The target is a nucleotidyltransferase from Verrucomicrobiota bacteria, or possibly one domain of it. Its binding site combines helices, strands and loops, and the binder is a nanobody of 126 residues.

Target sequence: MNNPHFILQTLDRHLDHPVELTLYGRGALALGFPSHEAKHETTQDVDAIIPLVQLDELRADEQFWDARDATNAELAGRGLYLTHLFTDADVFLRPEWLRHRVPIPSSFPHLRLFRPATIDFILTKMMRGDDREDLSDIEFLLRQEPVTEAELRAAFACARVPEFQELHDAFRAAQPKVLQLARLLAGKS

Starting binder: QVQLVESGGGLVQAGGSLRLSCAASGRHSRILTMGWFRQAQGKEREFVATILRIDGKTYYTNSVKGRFTISRDDATNTVYLQMNSLKPEDTAIYYCAAELIGSFALAYRTDFYLYWGQGTQVTVSS

A model of the two together, with the target as the first chain:
């Protein structure tokens, strides 16, 4: 069973109008690529990034919040949730990330799904430094869409990092490992 | 529509402890960020502590780290602020705040929060 798909299918059933969501995290790995790993399908929640420019519109959308509440109430007995809606201020992203988003094809009547572009998605996985699971997800991303070391260095130079010392340290720690992965995968061409 | 009601304020001697409570009612299940702010006489409302629902992570202003603990009880939809080793400079009206969106980066800002309680007075005497 693809848990992210089931969560979003349930949400869509409770919606009465079009809603745009930009997914990230394991749910976006499970849904945003032609192939994926089993561990991405078994994640128990779906997380989304809310662009700051869309925040007030989403806050005012009472039906969306009713639908989310109904979804979580319906799925609570199965331990499945639509839980975290972070702002783009909380996630490592390039400043122009929003216009580079990639649509996730779906047959949902109301939901219109996106994921970050692969470079931005990699940035979102650098927030815990050299975490093994995050680096594994970054390797998966690089296998889906090769990104050059030059493109990564450019992204690192312009990425927005929230102003917390631990996040800056994590970003610094992750960079050499991400570059190494990109070099290794490029050597296979 | 979410309503927040603070309680637990009062007068306490320096070095003492106090526990504030913030009970959420209405459509509270949609709240992803909750926090505490305080406003001393003649000063701006300032950030004290925040808690994110999804992972339970907490954040504190520097002046309260190690002394204050924010926590959440999901069964009662209540957020607490345990205040230990209180100092006279902790004297303020303490406000509970809540927001639909999860954010640690914006959680220190008063204009991030959609819902506010009426406040509860904490007075620390020497």
């Amino acid at each position: 069973m693809n848990n992210p798909h089931f969560i979003l299918q349930t949400l869509d059933r409770h919606l009465d109008h079009p809603v745009e969501l930009t997914l990230y995290g394991r749910g976006a790995l499970a849904l945003g690529f032609p192939s994926h790993e089993a561990k991405h399908e078994t994640t128990q929640d779906v997380d989304a990034i809310i662009p700051l420019v869309q925040l007030d519109e989403l806050r005012a959308d009472e039906q969306f919040w009713d639908a989310r509440d109904a979804t979580n109430a319906e799925l609570a007995g199965r331990g499945l949730y639509l839980t975290h809606l972070f702002t783009d201020a909380d996630v490592f992203l390039r400043p122009e990330w929003l216009r580079h988003r990639v649509p996730i094809p779906s047959s949902f009547p109301h939901l219109r799904l996106f994921r970050p572009a692969t470079i931005d998605f990699i940035l979102t996985k650098m927030m815990r430094g050299d975490d093994r699971e995050d680096l594994s997800d970054i390797e998966f991303l690089l296998r889906q869409e090769p990104v050059t070391e030059a493109e990564l260095r450019a992204a690192f130079a312009c990425a927005r990092v929230p102003e917390f010392q631990e996040l800056h340290d994590a970003f610094r720690a992750a960079q050499p490992k991400v570059l190494q992965l990109a070099r290794l995968l490029a050597g296979k061409s | 529509q979410v309503q927040l009601v603070e309680s637990g304020g009062g007068l306490v001697q320096a070095g003492g402890s106090l526990r504030l409570s913030c009970a959420a009612s209405g459509r509270h299940s949609r709240i992803l960020t909750m926090g505490w702010f305080r406003q001393a006489q003649g000063k701006e409302r300032e950030f004290v502590a925040t808690i994110l629902r999804i992972d339970g992570k907490t954040y504190y202003t520097n002046s309260v780290k190690g002394r204050f603990t924010i926590s959440r009880d999901d069964a009662t939809n209540t957020v607490y602020l345990q205040m230990n080793s209180l100092k006279p400079e902790d004297t303020a009206i303490y406000y509970c705040a809540a927001e639909l969106i999860g954010s640690f980066a914006l959680a220190y800002r008063t204009d991030f929060y959609l819902y506010w309680g009426q406040g509860t007075q904490v007075t620390v005497s020497s």

All structures and binding changes here come from a computational model assessing predicted interfaces, and none is measured. Numbering is sequential along each chain. Replacements are always in the binder, and each trial is compared with the parent sequence, the best design so far.

Trial 1 replaces L to Y at position 32, I to R at 54, F to Q at 104 and A to Q at 105. L32 grazes the target, I54 rests on target H84, F104 on target D90, P162, F164 and L167, and A105 on target A89 and D90. The model expects essentially unaltered binding, so the parent stays. Q104 loses the ring's packing, but Q105 reaches target P162 and F164, Y32 meets target H84 and F86, and R54 pairs with target D45. Gains and losses may cancel.

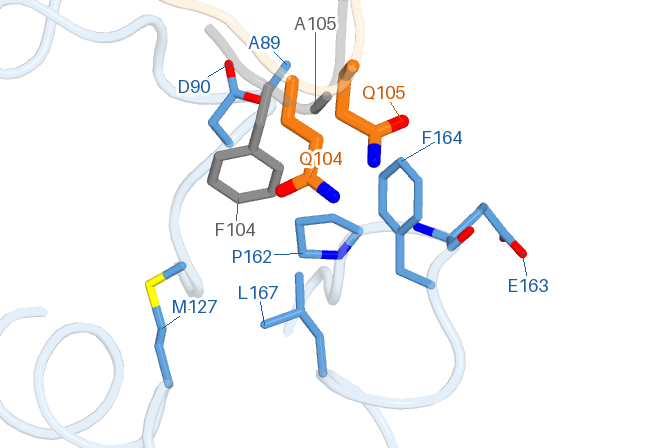
A to Q at 105 and F to Q at 104 near target D90, P162 and F164, with old side chains gray, new ones orange and target residues blue. Dashes in these pictures mark polar contacts in a single prediction; the text counts only contacts that most of the models share.

Trial 2 makes R to G at position 30, E to D at 99, L to A at 100 and A to N at 105. R30 forms salt bridges with target E62, D66 and D69, and E99 with target R59. L100 lies against target R59 and W65, and A105 against target A89 and D90. The target is predicted to find this a looser partner. D99 keeps its bridge and N105 hydrogen-bonds to target A89's backbone, but G30 and A100 give up contacts without substitutes, a likely cost.

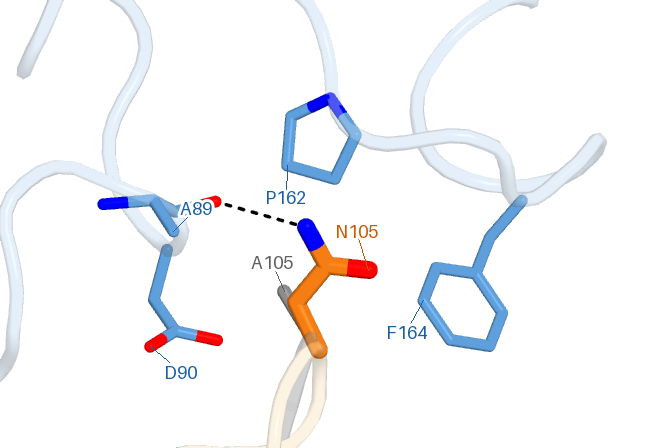
A to N at 105 near target A89 and D90.

Trial 3 makes R to W at position 30 and L to Q at 32, changing the salt-bridging arginine and the loosely touching leucine in CDR1. Binding rises, per the model, and this becomes the parent. W30 packs against target R68 and T83, Q32 hydrogen-bonds to target T83's backbone, and binder H28 now engages target E62, W65 and D66. These contacts seem to outweigh the lost bridges, though neither replacement is tested alone.

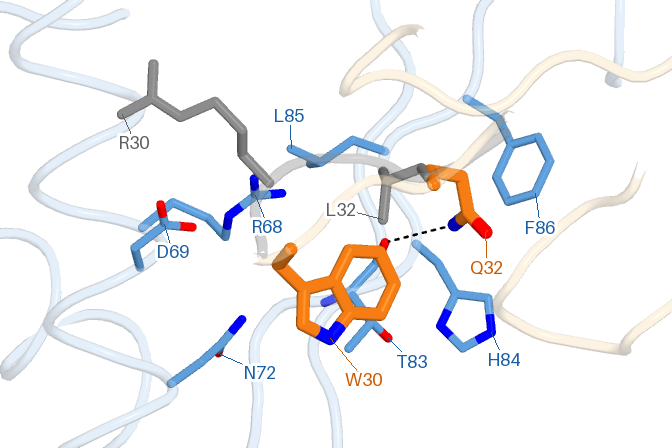
R to W at 30 and L to Q at 32 near target R68 and T83.

Trial 4 makes E to D at position 99 and Y to E at 108. E99 pairs with target R59, while Y108 has no lasting contact. The modelled interaction is stronger than the parent's, and both replacements carry forward. D99 keeps the salt bridge, E108 stays off the interface, and binder Q32 gains target F86. The contacts do not clearly explain the improvement.

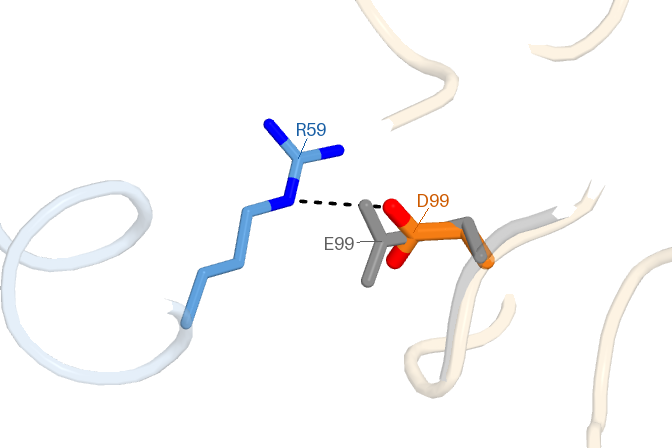
E to D at 99 beside target R59.

Trial 5 makes I to K at position 54 and S to L at 103. I54 sits against target H84 and F86, and S103 hydrogen-bonds to target D90. The predicted result is a loss relative to the parent. K54 trades target F86 for Y81 and T83, L103 cannot make the serine's bond, and binder H28 loses contacts. Any of these could contribute.

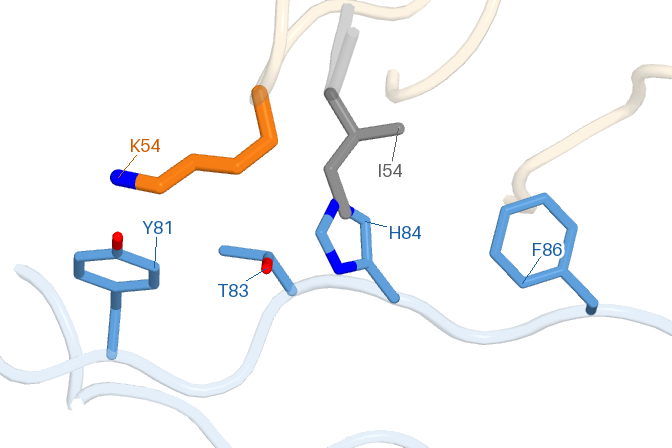
I to K at 54 near target Y81, T83, H84 and F86.

Trial 6 makes F to Y at position 104 and L to P at 106. F104 occupies the target's P162, F164 and L167 patch, and L106 touches target T87 and A89. The model expects greatly diminished binding. Y104 moves to target F86 and M127, losing the backbone bond to target D90, while P106 meets target F164. The added hydroxyl or proline's rigid backbone may displace this part of CDR3.

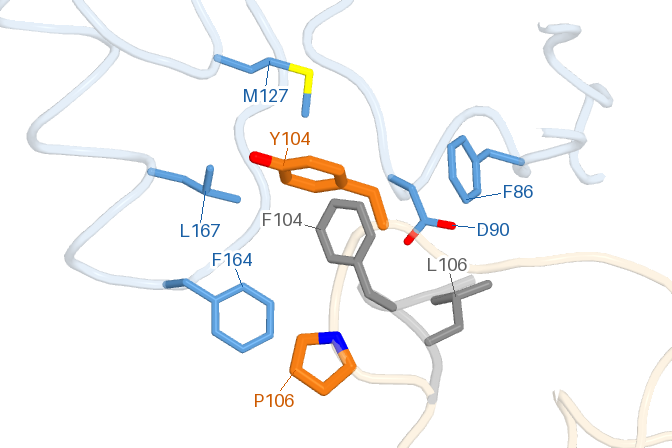
F to Y at 104 and L to P at 106 near target F86, M127 and F164, with the old binder laid onto the new pose.

Trial 7 makes S to R at position 29 and I to E at 101. S29 only brushes target D69, whereas I101 nestles among target I50, L55, W65 and F86. The target is predicted to find this a much looser partner. R29 adds little, and E101 gains a salt bridge to target R59 while staying among hydrophobic residues. Burying a charge there probably costs more than the bridge repays.

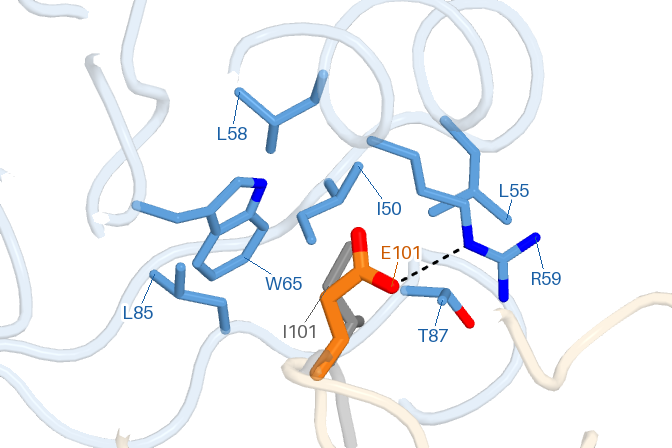
I to E at 101 among target I50, L55, R59 and W65.

Trial 8 makes H to R at position 28 and Q to L at 32. H28 hydrogen-bonds to target E62 and D69 and leans on W65 and D66, while Q32 touches target T83 and F86. Binding holds about steady, per the model, and the parent stays. R28 bridges to target D66 and D69, perhaps offsetting the hydrogen bond that L32 cannot make.

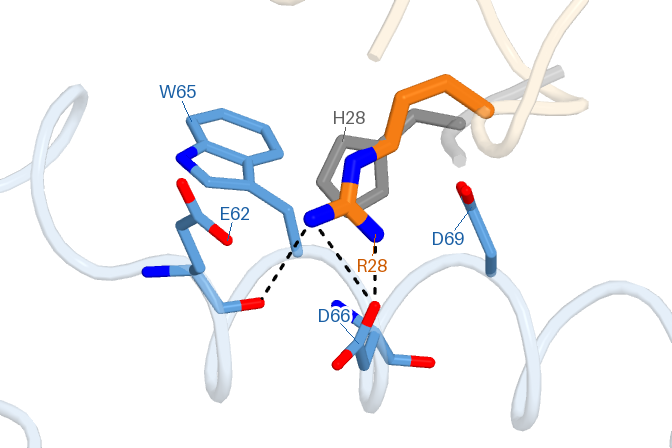
H to R at 28 near target E62, W65, D66 and D69.

Trial 9 makes D to S at position 99 and Y to F at 115. D99 pairs with target R59, and Y115 skims target E62. The modelled interaction is weaker than the parent's. Neither new residue holds a contact, and losing the charge pair is the likeliest cause.

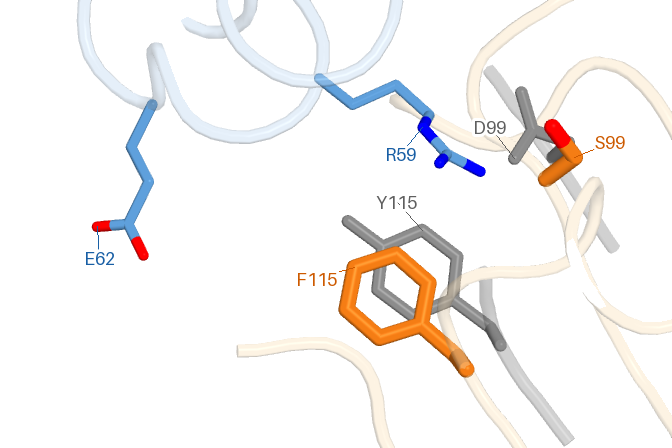
D to S at 99 and Y to F at 115 near target R59 and E62.

Trial 10 makes I to A at position 101 and S to N at 103. I101 fills the hydrophobic pocket, and S103 bonds to target D90. The predicted result is a large loss. N103 finds a hydrogen bond to target T87, but A101 scarcely reaches the pocket walls, probably leaving a cavity.

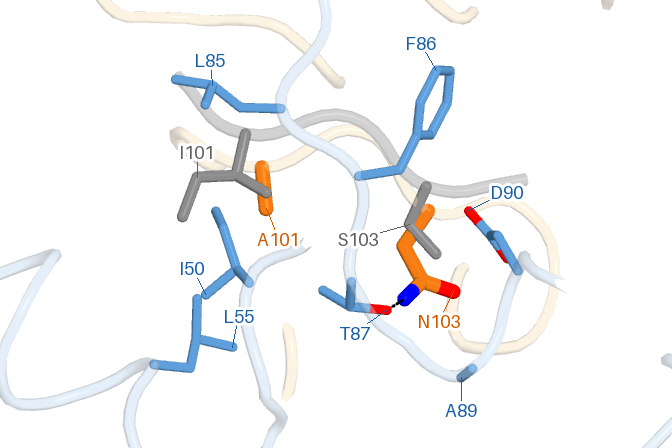
I to A at 101 and S to N at 103 near target I50, L55, T87 and D90.

Trial 11 makes I to L at position 31, R to K at 53, S to H at 103 and F to M at 112. I31 and R53 have no stable contacts, S103 bonds to target D90, and F112's backbone bonds to target R59. The model expects improved binding, and all four enter the parent. L31 and K53 stay off the target and H103 touches it lightly, while M112 keeps the backbone bond and adds packing on target L52 and L55. Flexible methionine may fit these leucines better, though its effect is not isolated.

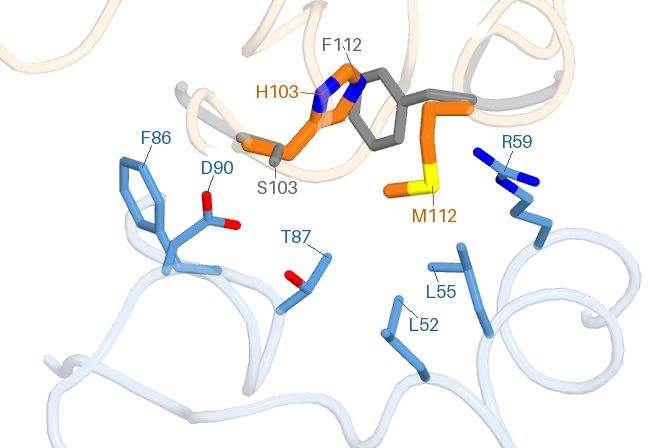
F to M at 112 and S to H at 103 near target L52, L55, R59 and D90.

Trial 12 makes I to L at position 101 and G to W at 102. I101 fills its pocket, and G102 bonds backbone to backbone with target L85 and T87. The target is predicted to find this a looser partner. L101 keeps most of the pocket contacts. W102 packs on target H84, F86 and D90 but loses the T87 bond, and binder L52 and I54 lose target F86, suggesting crowding.

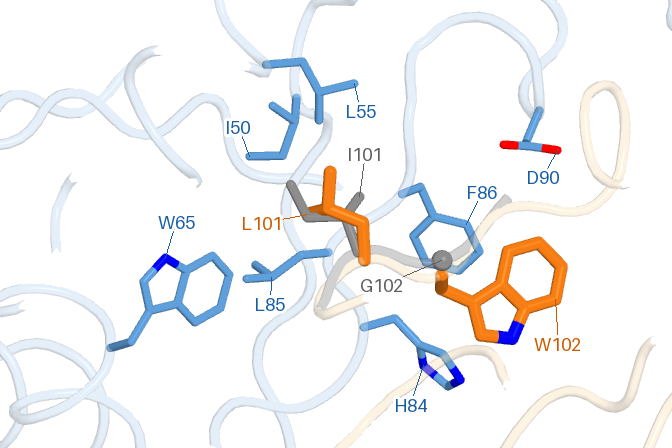
I to L at 101 and G to W at 102 near target W65, L85 and F86.

Trial 13 makes L to T at position 100, G to S at 102, F to W at 104 and L to I at 114. L100 touches target W65, G102 the strand backbone, F104 the hydrophobic patch and L114 target R59. Binding drops sharply, per the model. Most contacts persist, but S102, like W102, loses the bond to target T87. Glycine may suit this spot best, though the contacts hardly explain so large a fall.

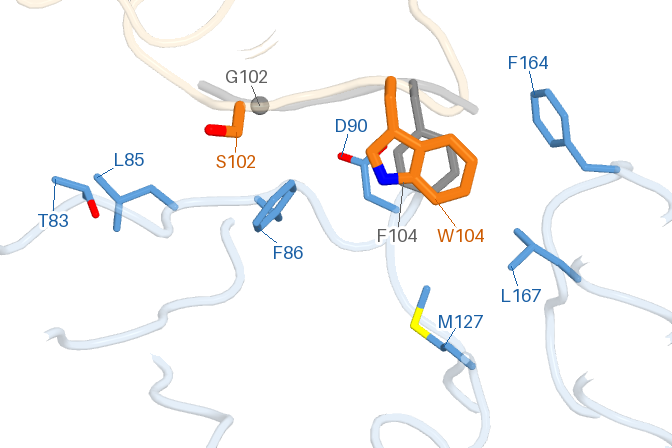
F to W at 104 and G to S at 102 near target L85, F86 and F164.

Trial 14 makes R to L at position 27, L to F at 52, A to P at 105 and L to I at 106. R27 bridges to target E62 and D66, binder L52 touches target F86, A105's backbone bonds to target D90, and L106 touches target L52 and A89. The modelled interaction is far weaker than the parent's. F52 and I106 still pack, but L27 loses the bridges and P105, lacking an amide hydrogen, loses the backbone bond. Both losses plausibly matter.

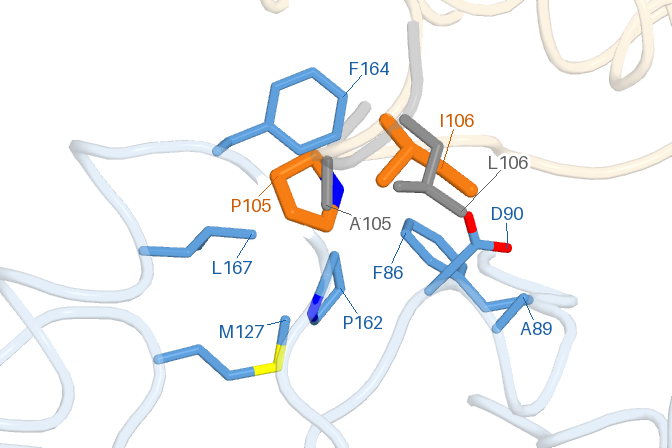
A to P at 105 and L to I at 106 near target A89, D90 and L167, with the old binder laid onto the new pose.

Trial 15 makes I to G at position 101, H to A at 103, F to L at 104 and L to F at 114. I101 and F104 fill their hydrophobic sites, H103 touches lightly, and L114 rests on target R59. The predicted result is a large loss. A103 meets target T87 and F114 keeps target R59, but G101 vacates the pocket and L104 packs only on target F164. Lost hydrophobic burial is the probable reason.

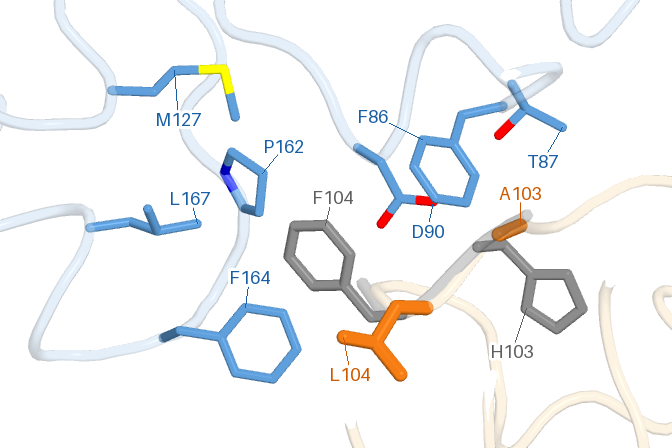
F to L at 104 and H to A at 103 near target T87, D90 and F164.

Trial 16 makes D to R at position 99 and L to I at 106. D99 pairs with target R59, and L106 touches target L52 and A89. The model expects greatly diminished binding and cannot place the binder reliably, so new contacts are unknown. Repulsion between R99 and target R59 is plausible, but I106 also appears in trial 14 and may contribute.

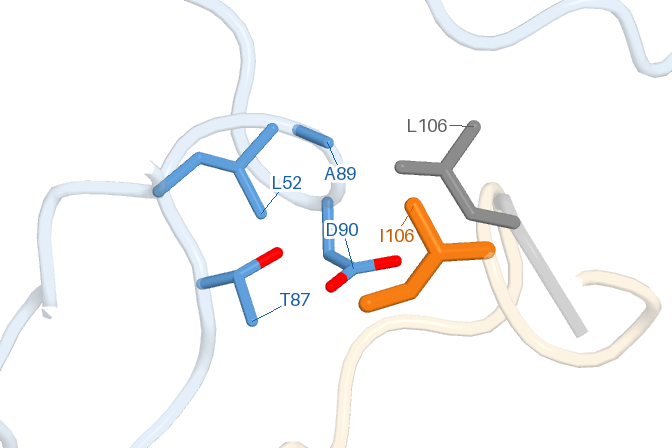
L to I at 106 near target L52 and A89, with the variant laid onto the earlier design's pose.

Trial 17 makes H to T at position 28 and W to R at 30. H28 engages target E62, W65 and D66, and W30 lies against target R68 and T83. The target is predicted to find this a looser partner. R30 regains its original salt bridges, but T28 holds no contact and binder Q32 loses its bond to target T83. The bridges apparently cannot replace that wider network.

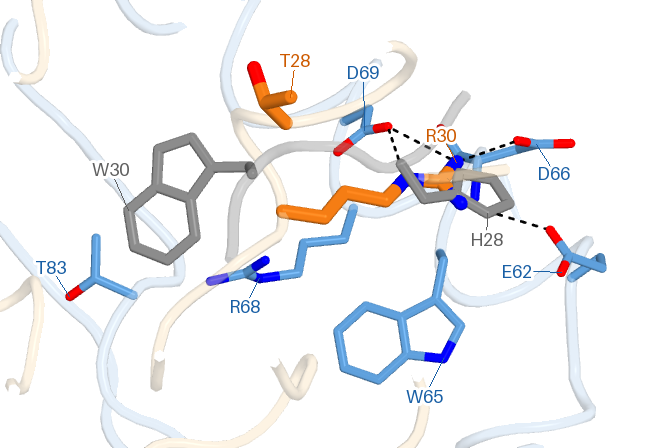
W to R at 30 and H to T at 28 near target E62, D66, R68 and D69.

The best design is that of trial 11, which also carries the replacements from trials 3 and 4. It has a confidently modelled interface and is predicted to bind far better than the start.

Final binder: QVQLVESGGGLVQAGGSLRLSCAASGRHSWLQTMGWFRQAQGKEREFVATILKIDGKTYYTNSVKGRFTISRDDATNTVYLQMNSLKPEDTAIYYCAADLIGHFALAERTDMYLYWGQGTQVTVSS

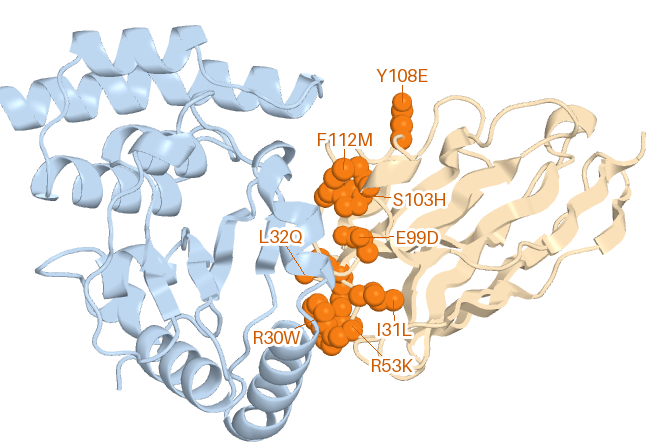
The final complex, with the target pale blue, the binder pale orange and side chains that differ from the start as orange spheres.

The predictions favor a mostly hydrophobic CDR3 held by backbone hydrogen bonds, though every trial combines replacements, so individual preferences are inferred. Binder position 101 suits isoleucine in the pocket of target I50, L55, W65 and F86. Glycine at 102 pairs with the target's strand, and alanine at 105 keeps a backbone bond to target D90. Phenylalanine at 104 covers target P162, F164 and L167, although glutamines at 104 and 105 are tolerated in one combination. Position 99 suits an acid facing target R59, and methionine at 112 reaches target L52 and L55.

In CDR1, the predictions favor arginine at 27 and histidine or arginine at 28 against the target's acidic helix, with tryptophan at 30 and glutamine at 32 near target T83. They disfavor a charged or tiny residue at 101, a side chain at 102, proline at 105 or 106, and removing or reversing the charge at 99.